# Antibody Fv variants against Staphylococcus aureus glycine cleavage system H protein

Target, glycine cleavage system H protein (residues unprefixed): MAVPNELKYSKEHEWVKVEGNVAIIGITEYAQSELGDIVFVELPETDDEINEGDTFGSVESVKTVSELYAPISGKVVEVNEELEDSPEFVNESPYEKAWMVKVEISDESQIEALLTAEKYSEMIGE

Starting Fv (heavy chain H:, light chain L:, each numbered sequentially): VH: EVQLVQSGAEVKKPGASVKVSCKASGYTFTSGFMHWVRQAPGQGLEWIGGILTRTGIAKYRQKFQGRVTMTADTSTSTVYMELSSLRSEDTAVYYCARDILVKIPRSSLKLPAVWGQGTLVTVSS VL: DVQVTQSPSSLSASVGDRVTITCRSSQSLKLFNGHTFLSWYLHKPGKAPQLLIYEASNRASGVPDRFSGSGSGTDFTLTISSLQPEDFATYYCMQNSQEPDTFGQGTKVEIK

Computed backbone of the complex, before any changes:
């Protein structure tokens, strides 16, 4: 189960990659493996505000509809529209092709509160 | 009232194909996943696959991959299951079933809960 | 594929009896959120299957409280506390923790 060291993680299985003042957000390889084959992804629109701990979208598999929780607060500056036509990228490439949203970070302290790869790996190995 | 009404019984020869229909009413057709499940004589229930009616994306159990095709027609609120290269072992009652969503923490579980009346498909020489 | 195996395959019982059916999974049905994806269905000849229990222990809408489910991980039980005439049927457990969805082989409950 891959857990890239350069990323930060939420307890709700979202990953965060920081590039300057922008955070890129998706779900982990662990999360997609537990959800099964993804058939639909619902995401916010550009310019939407998301708030830490609130839902920002959902993923649907054949067996569940699972909510996505914002790991940090910010304004959505980009949405991965390829996931509308190719939701299977969530299973196939969770850390690369299946990034979900890019948000302009509004509170950098929220990044510091996220889990390191080591802490996240420890949590999912329970 | 939510209803799933399936097409009538079929008798087929080995090697043929069968296309079973499942017409939905009483709910928003594009709101969910439609399952297909069969029961051969003297056997239990066997999941075949399903289709998300909103997008037409279908998933099939591996043993049926390559022989089954599921489609949805939103204009008639009907799902179809076509099974090709029929064998005597494919003799069964075929059911369509739609999900209900059961709220659980952070998710909703999709469970086949409303079922059609079944379609008997008999494969014999 | 995840296998679920029921015991017994059949049983004979009288109205008023307590009936217990077990289901064992080849692997844990507990997902990362702690929830267990095991359901129970009732099926009568000539009728569509009916959902009874979901998430191991929750009764579906309209299901009488004489039906109860328990268990976690790999071992699950359906109990009918006092069998009624309409309860003579075949019962199936089903897992949907991992694709494909799989059913147990069924337990036929017959009138004694």
């Amino acid at each position: 189960m891959a857990v890239p060291n350069e990323l930060k993680y939420s307890k709700e299985h979202e990953w965060v990659k920081v590039e300057g003042n922008v955070a890129i957000i998706g779900i982990t390889e662990y999360a997609q493996s537990e959800l099964g084959d993804i058939v639909f992804v619902e995401l916010p629109e550009t310019d939407d505000e998301i708030n830490e701990g609130d839902t920002f979208g959902s993923v649907e598999s054949v067996k569940t509809v699972s909510e996505l929780y914002a790991p940090i607060s910010g304004k959505v500056v980009e949405v991965n529209e390829e996931l509308e036509d190719s939701p299977e990228f969530v299973n196939e490439s969770p850390y690369e092709k299946a990034w979900m949203v890019k948000v302009e970070i509004s509170d950098e302290s929220q990044i510091e509160a996220l889990l390191t790869a080591e802490k996240y790996s420890e949590m999912i190995g329970e | 009232e939510v209803q799933l009404v399936q097409s009538g019984a079929e008798v087929k020869k080995p090697g043929a194909s069968v296309k079973v229909s499942c017409k939905a009413s009483g709910y928003t057709f594009t709101s969910g996943f439609m399952h297909w499940v069969r029961q051969a004589p003297g056997q239990g229930l066997e999941w075949i696959g399903g289709i998300l009616t909103r997008t037409g994306i279908a998933k099939y159990r591996q043993k049926f991959q390559g022989r089954v095709t599921m489609t949805a027609d939103t204009s008639t609120s009907t799902v179809y299951m076509e099974l090709s290269s029929l064998r005597s072992e494919d003799t069964a009652v075929y059911y369509c079933a739609r999900d209900i969503l059961v709220k659980i923490p952070r998710s909703s579980l999709k469970l086949p809960a409303v079922w059609g009346q079944g379609t008997l498909v008999t494969v014999s020489s | 594929d995840v296998q679920v195996t029921q015991s017994p395959s059949s049983l004979s019982a009288s109205v008023g009896d307590r009936v217990t059916i077990t289901c064992r999974s080849s692997q844990s049905l507990k997902l990362f959120n702690g929830h267990t994806f095991l359901s129970w269905y009732l099926h009568k000849p000539g009728k569509a299957p009916q959902l009874l229990i979901y998430e191991a222990s929750n009764r579906a809408s309209g299901v009488p409280d004489r039906f109860s489910g328990s268990g976690s991980g790999t071992d699950f039980t359906l109990t009918i506390s006092s069998l009624q005439p309409e309860d003579f049927a075949t019962y199936y457990c089903m897992q949907n923790s991992q694709e494909p969805d799989t059913f147990g082989q069924g337990t036929k409950v017959e009138i004694k």

All structures were computed rather than measured, so every effect on binding is a prediction.

## 1. Variant at H:59

Swapping K to H at position H:59 scored below the template, the running best design. In CDR-H2, the lysine had formed a salt bridge with D37 and lain against V39 and V62. Histidine, shorter and mostly neutral, instead hydrogen-bonded to E60 in a shifted pose. Neighboring binder residues lost contacts with V39, F40 and V62, suggesting that the lysine helped position the heavy chain.

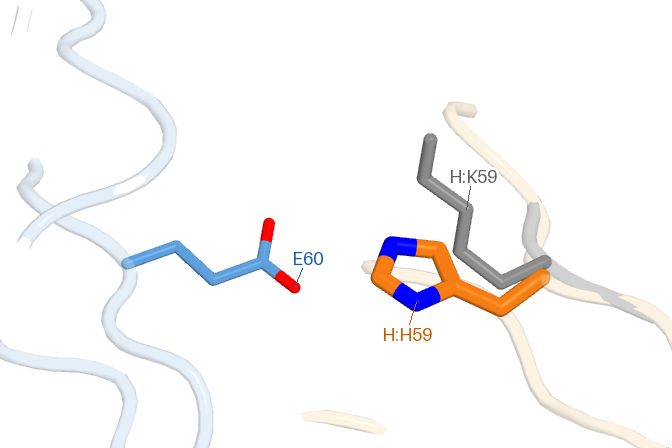
K to H at position H:59 near E60, with the old binder superposed on the new pose (old side chain gray, new orange, target blue). Each close-up shows one of several predicted models, with close polar atoms joined by dashes; a bond that most other predictions lack is treated as absent in the text.

## 2. Variant at H:110 and L:99

Together, K to F at position H:110 and E to G at position L:99 came out behind in the prediction. Phenylalanine kept the backbone hydrogen bond to K63 but lacked the lysine's salt bridge with E60 and its bond to the S61 backbone. Glycine removed a negative charge near D37 and bonded to K63 through its backbone. Losing the lysine's interactions may have outweighed that relief, although neither swap was tested alone.

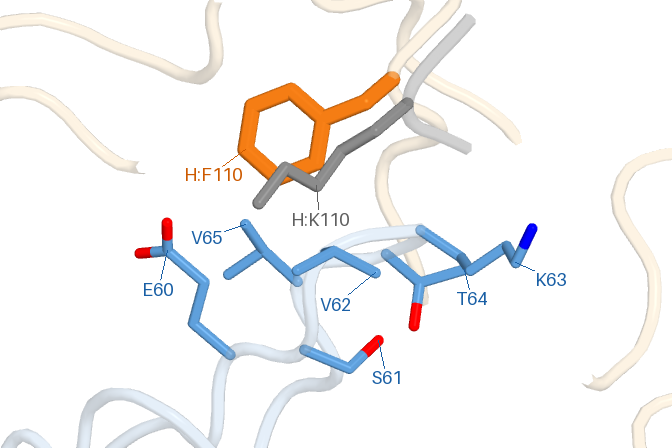
K to F at position H:110 beside target residues E60 through V65.

## 3. Variant at H:106 and L:97

The variant combining R to Y at position H:106 with S to Y at position L:97 scored far below the template. H:R106 had paired with E12, rested on Y69 and bonded to the E67 backbone, while the L:S97 backbone had bonded to K63. The new complex could not be modeled reliably, so neither the cause nor the swap responsible could be identified.

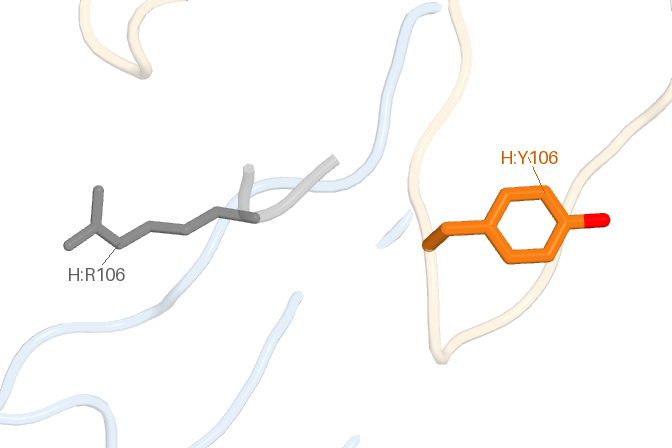
R to Y at position H:106, with the old binder superposed on the new pose and no target residue near enough to draw.

## 4. Variant at L:96

N to Q at position L:96 came out slightly ahead in the prediction and entered the template. Both amides only grazed K63, so direct contact did not explain the gain. Elsewhere, H:L52 met F40, H:I57 reached P87, and L:E99 exchanged V62 for G36, hinting at a small indirect adjustment.

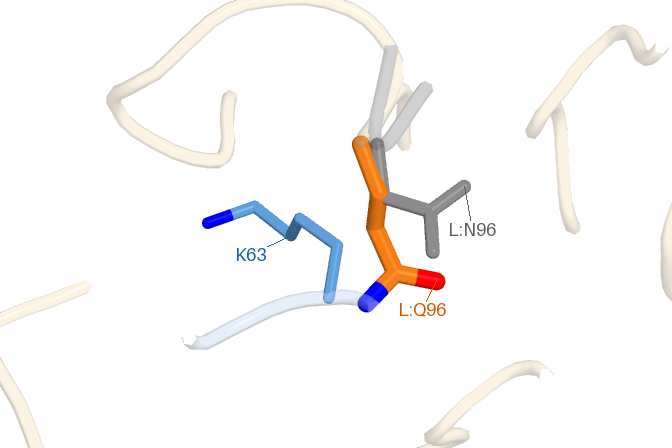
N to Q at position L:96 near K63.

## 5. Variant at H:107 and L:96

S to A at position H:107, with the reversal Q to N at position L:96, scored about level with the template and was not kept. Alanine lacked the hydroxyl that had bonded to S66, and the salt bridge from H:R106 to E12 also disappeared. New packing of L:N96 and L:L31 against K63 may have compensated.

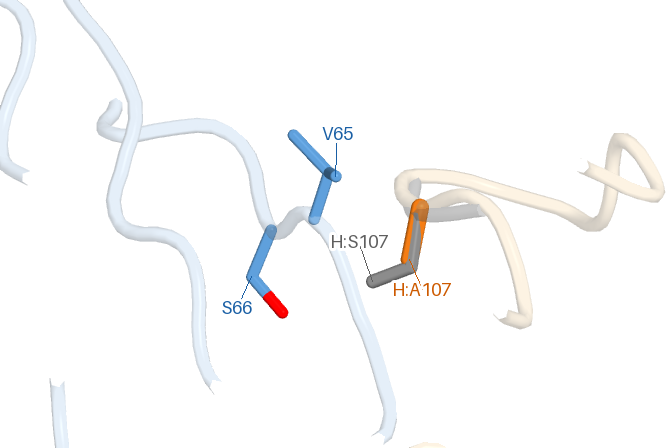
S to A at position H:107 beside V65 and S66.

## 6. Variant at H:107

On its own, S to L at position H:107 scored below the template. Leucine traded the S66 hydrogen bond for contact with T64, and adjacent H:R106 lost its backbone bond to E67. The bulkier side chain may have disturbed how this stretch of CDR-H3 lay along the target strand.

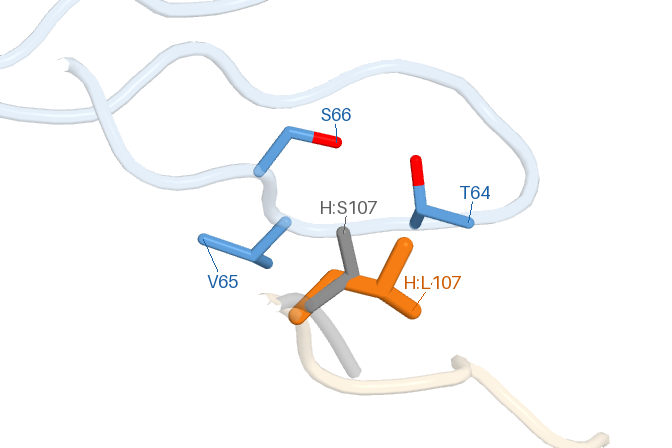
S to L at position H:107 beside T64, V65 and S66.

## 7. Variant at H:107 and L:30

Pairing S to L at position H:107 with K to R at position L:30 probably came out behind in the prediction, leaving the template unchanged. Leucine again leaned on T64 without bonding to S66, and H:R106 lost both its E67 bond and its Y69 contact. Neither residue at L:30 engaged the target consistently.

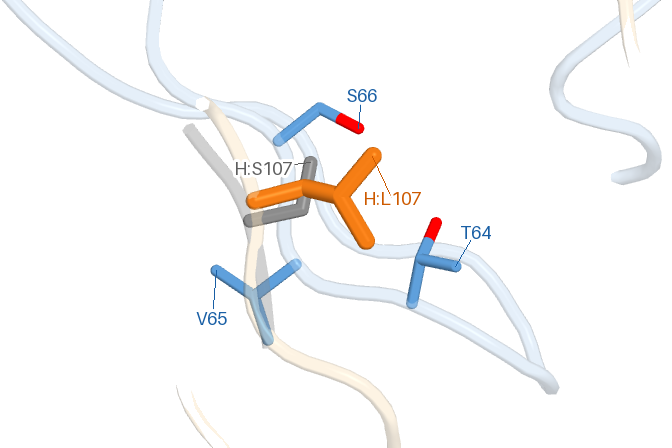
S to L at position H:107 with target residues T64 through S66.

## 8. Variant at H:57

I to Y at position H:57 scored roughly even with the template and was not adopted. Tyrosine retained V39, gave up P87 and hydrogen-bonded to D37. That bond was possibly offset by packing lost nearby, between H:K59 and D37 and from H:L52 and H:T55 to F40.

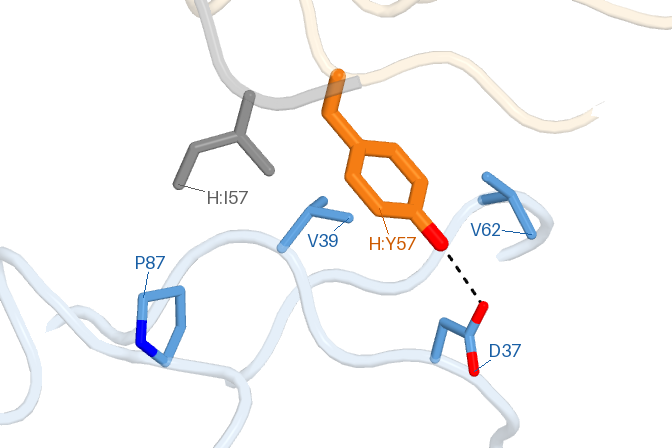
I to Y at position H:57 among D37, V39, V62 and P87.

## 9. Variant at H:57 and H:108

With I to L at position H:57 and S to F at position H:108, the design came out behind in the prediction. Leucine touched V39 but no longer P87. Phenylalanine preserved the backbone bond to V65 and added packing there, while H:S107 lost its bond to S66. Altered shape at either site could have been responsible.

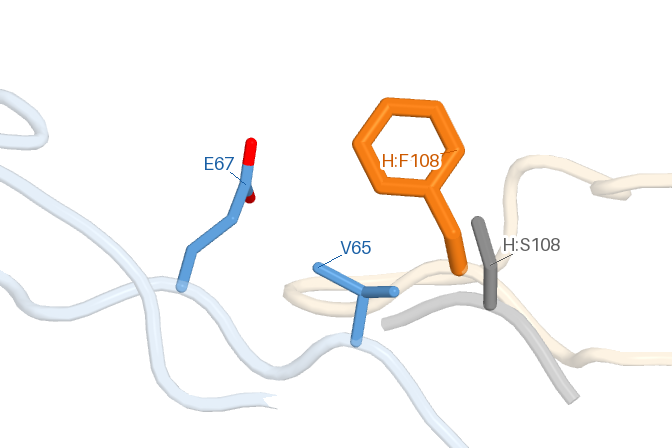
S to F at position H:108 near V65 and E67.

## 10. Variant at H:107 and H:108

S to L at position H:107 plus S to T at position H:108 scored on a par with the template, which was retained. Leucine contacted both T64 and S66, and threonine kept the V65 backbone bond. The E67 backbone bond and the salt bridges from H:R54 to E60 and H:R106 to E12 were lost. Added packing on V39, E34 and L35 may have balanced this, suggesting that leucine's cost depended on its neighbor.

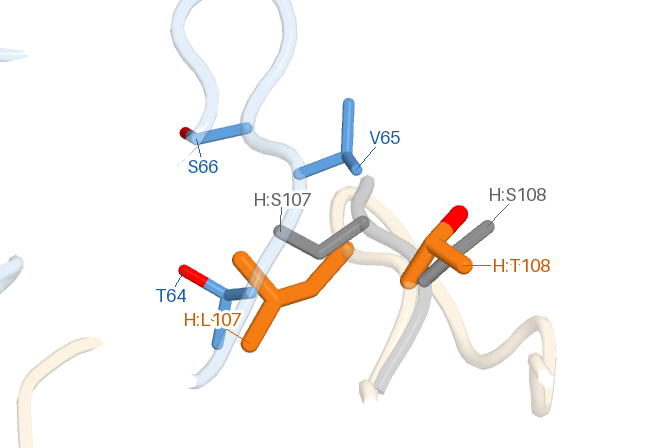
S to L at position H:107 and S to T at position H:108 beside T64, V65 and S66.

## 11. Variant at H:31 and L:33

The combination of S to D at position H:31 and N to Y at position L:33 scored above the template and replaced it. Neither position held a stable target contact before or after. In CDR-L1, however, L:K30 gained a salt bridge with E34, and L:F32 left Y30 for L35 and T64. The benefit plausibly came from this rearrangement, but could not be assigned to either swap.

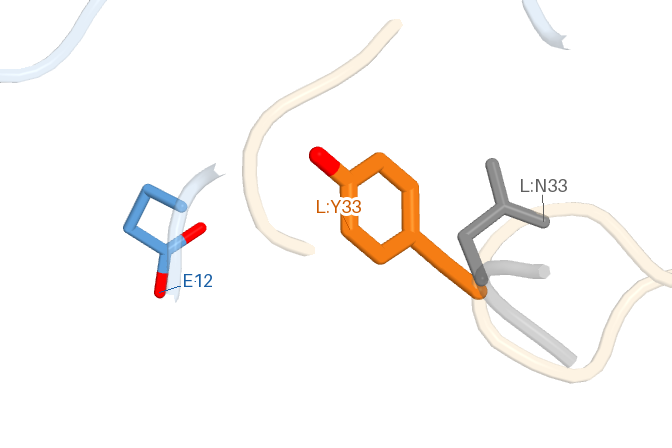
N to Y at position L:33, shown with E12.

## 12. Variant at H:106

R to K at position H:106 scored slightly above the template and was carried forward. Lysine preserved the E12 salt bridge, the E67 backbone bond and the Y69 contact, and also packed against E12. Its slimmer cationic side chain may have fitted a little better beside that glutamate.

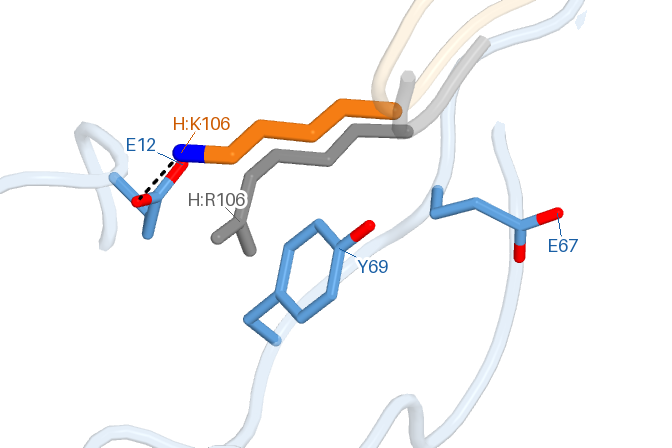
R to K at position H:106 among E12, E67 and Y69.

## 13. Variant at L:32

After F to L at position L:32, the design came out about even in the prediction, and phenylalanine stayed. Leucine kept T64, lost L35 and made backbone hydrogen bonds with E34. These and new contacts from its neighbors apparently balanced losses elsewhere, including the L:K30 salt bridge.

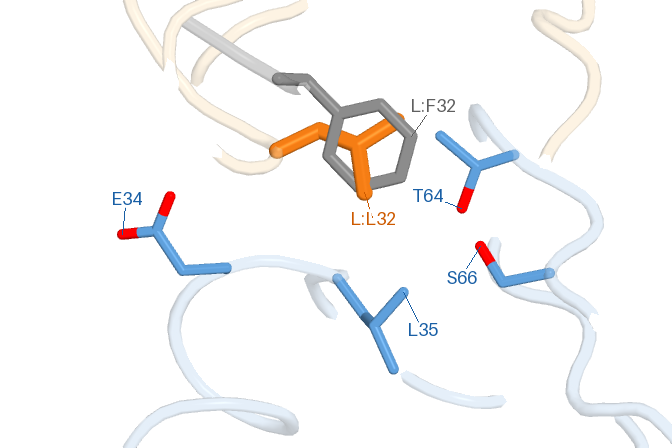
F to L at position L:32 near E34, L35, T64 and S66.

## 14. Variant at L:31

L to F at position L:31 scored neither clearly above nor below the template and was not kept. Leucine had only brushed E34, whereas the larger ring lay against K63 and T64. Meanwhile, L:F32 moved from T64 to H13, Y30 and A31, and the L:K30 salt bridge broke, suggesting an exchange of contacts without net benefit.

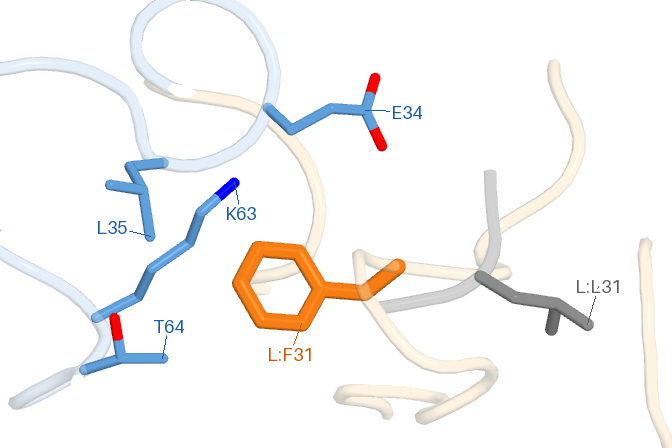
L to F at position L:31 near E34, L35, K63 and T64.

## Final design and target preferences

The best design was variant 12, carrying S to D at position H:31, R to K at position H:106, N to Y at position L:33 and N to Q at position L:96. It scored far above the start, with a moderately confident predicted interface.

Final sequence: VH: EVQLVQSGAEVKKPGASVKVSCKASGYTFTDGFMHWVRQAPGQGLEWIGGILTRTGIAKYRQKFQGRVTMTADTSTSTVYMELSSLRSEDTAVYYCARDILVKIPKSSLKLPAVWGQGTLVTVSS VL: DVQVTQSPSSLSASVGDRVTITCRSSQSLKLFYGHTFLSWYLHKPGKAPQLLIYEASNRASGVPDRFSGSGSGTDFTLTISSLQPEDFATYYCMQQSQEPDTFGQGTKVEIK

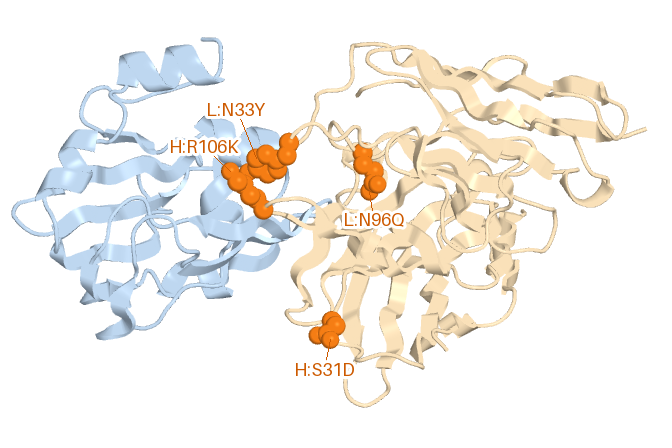
The final complex, with the target pale blue, the binder pale orange and side chains differing from the start as orange spheres.

The predictions favored positive side chains facing this acidic surface: H:K106 at E12, H:R54 and H:K110 at E60, L:K30 at E34, and H:K59 beside D37. Hydrophobic H:F33, H:L52 and H:I57 covered V62, V39 and F40, while L:F32 and L:F37 met T64. CDR-H3 formed backbone bonds with K63, V65 and E67, and no variant replacing the small serines at H:107 or H:108 came out ahead.

The predictions disfavored variants that put rings in place of the cations at H:59, H:106 or H:110, although the latter two carried second swaps. Bulk at H:107 or H:108 was at best neutral. Gains came instead with conservative swaps and changes just outside the contact surface.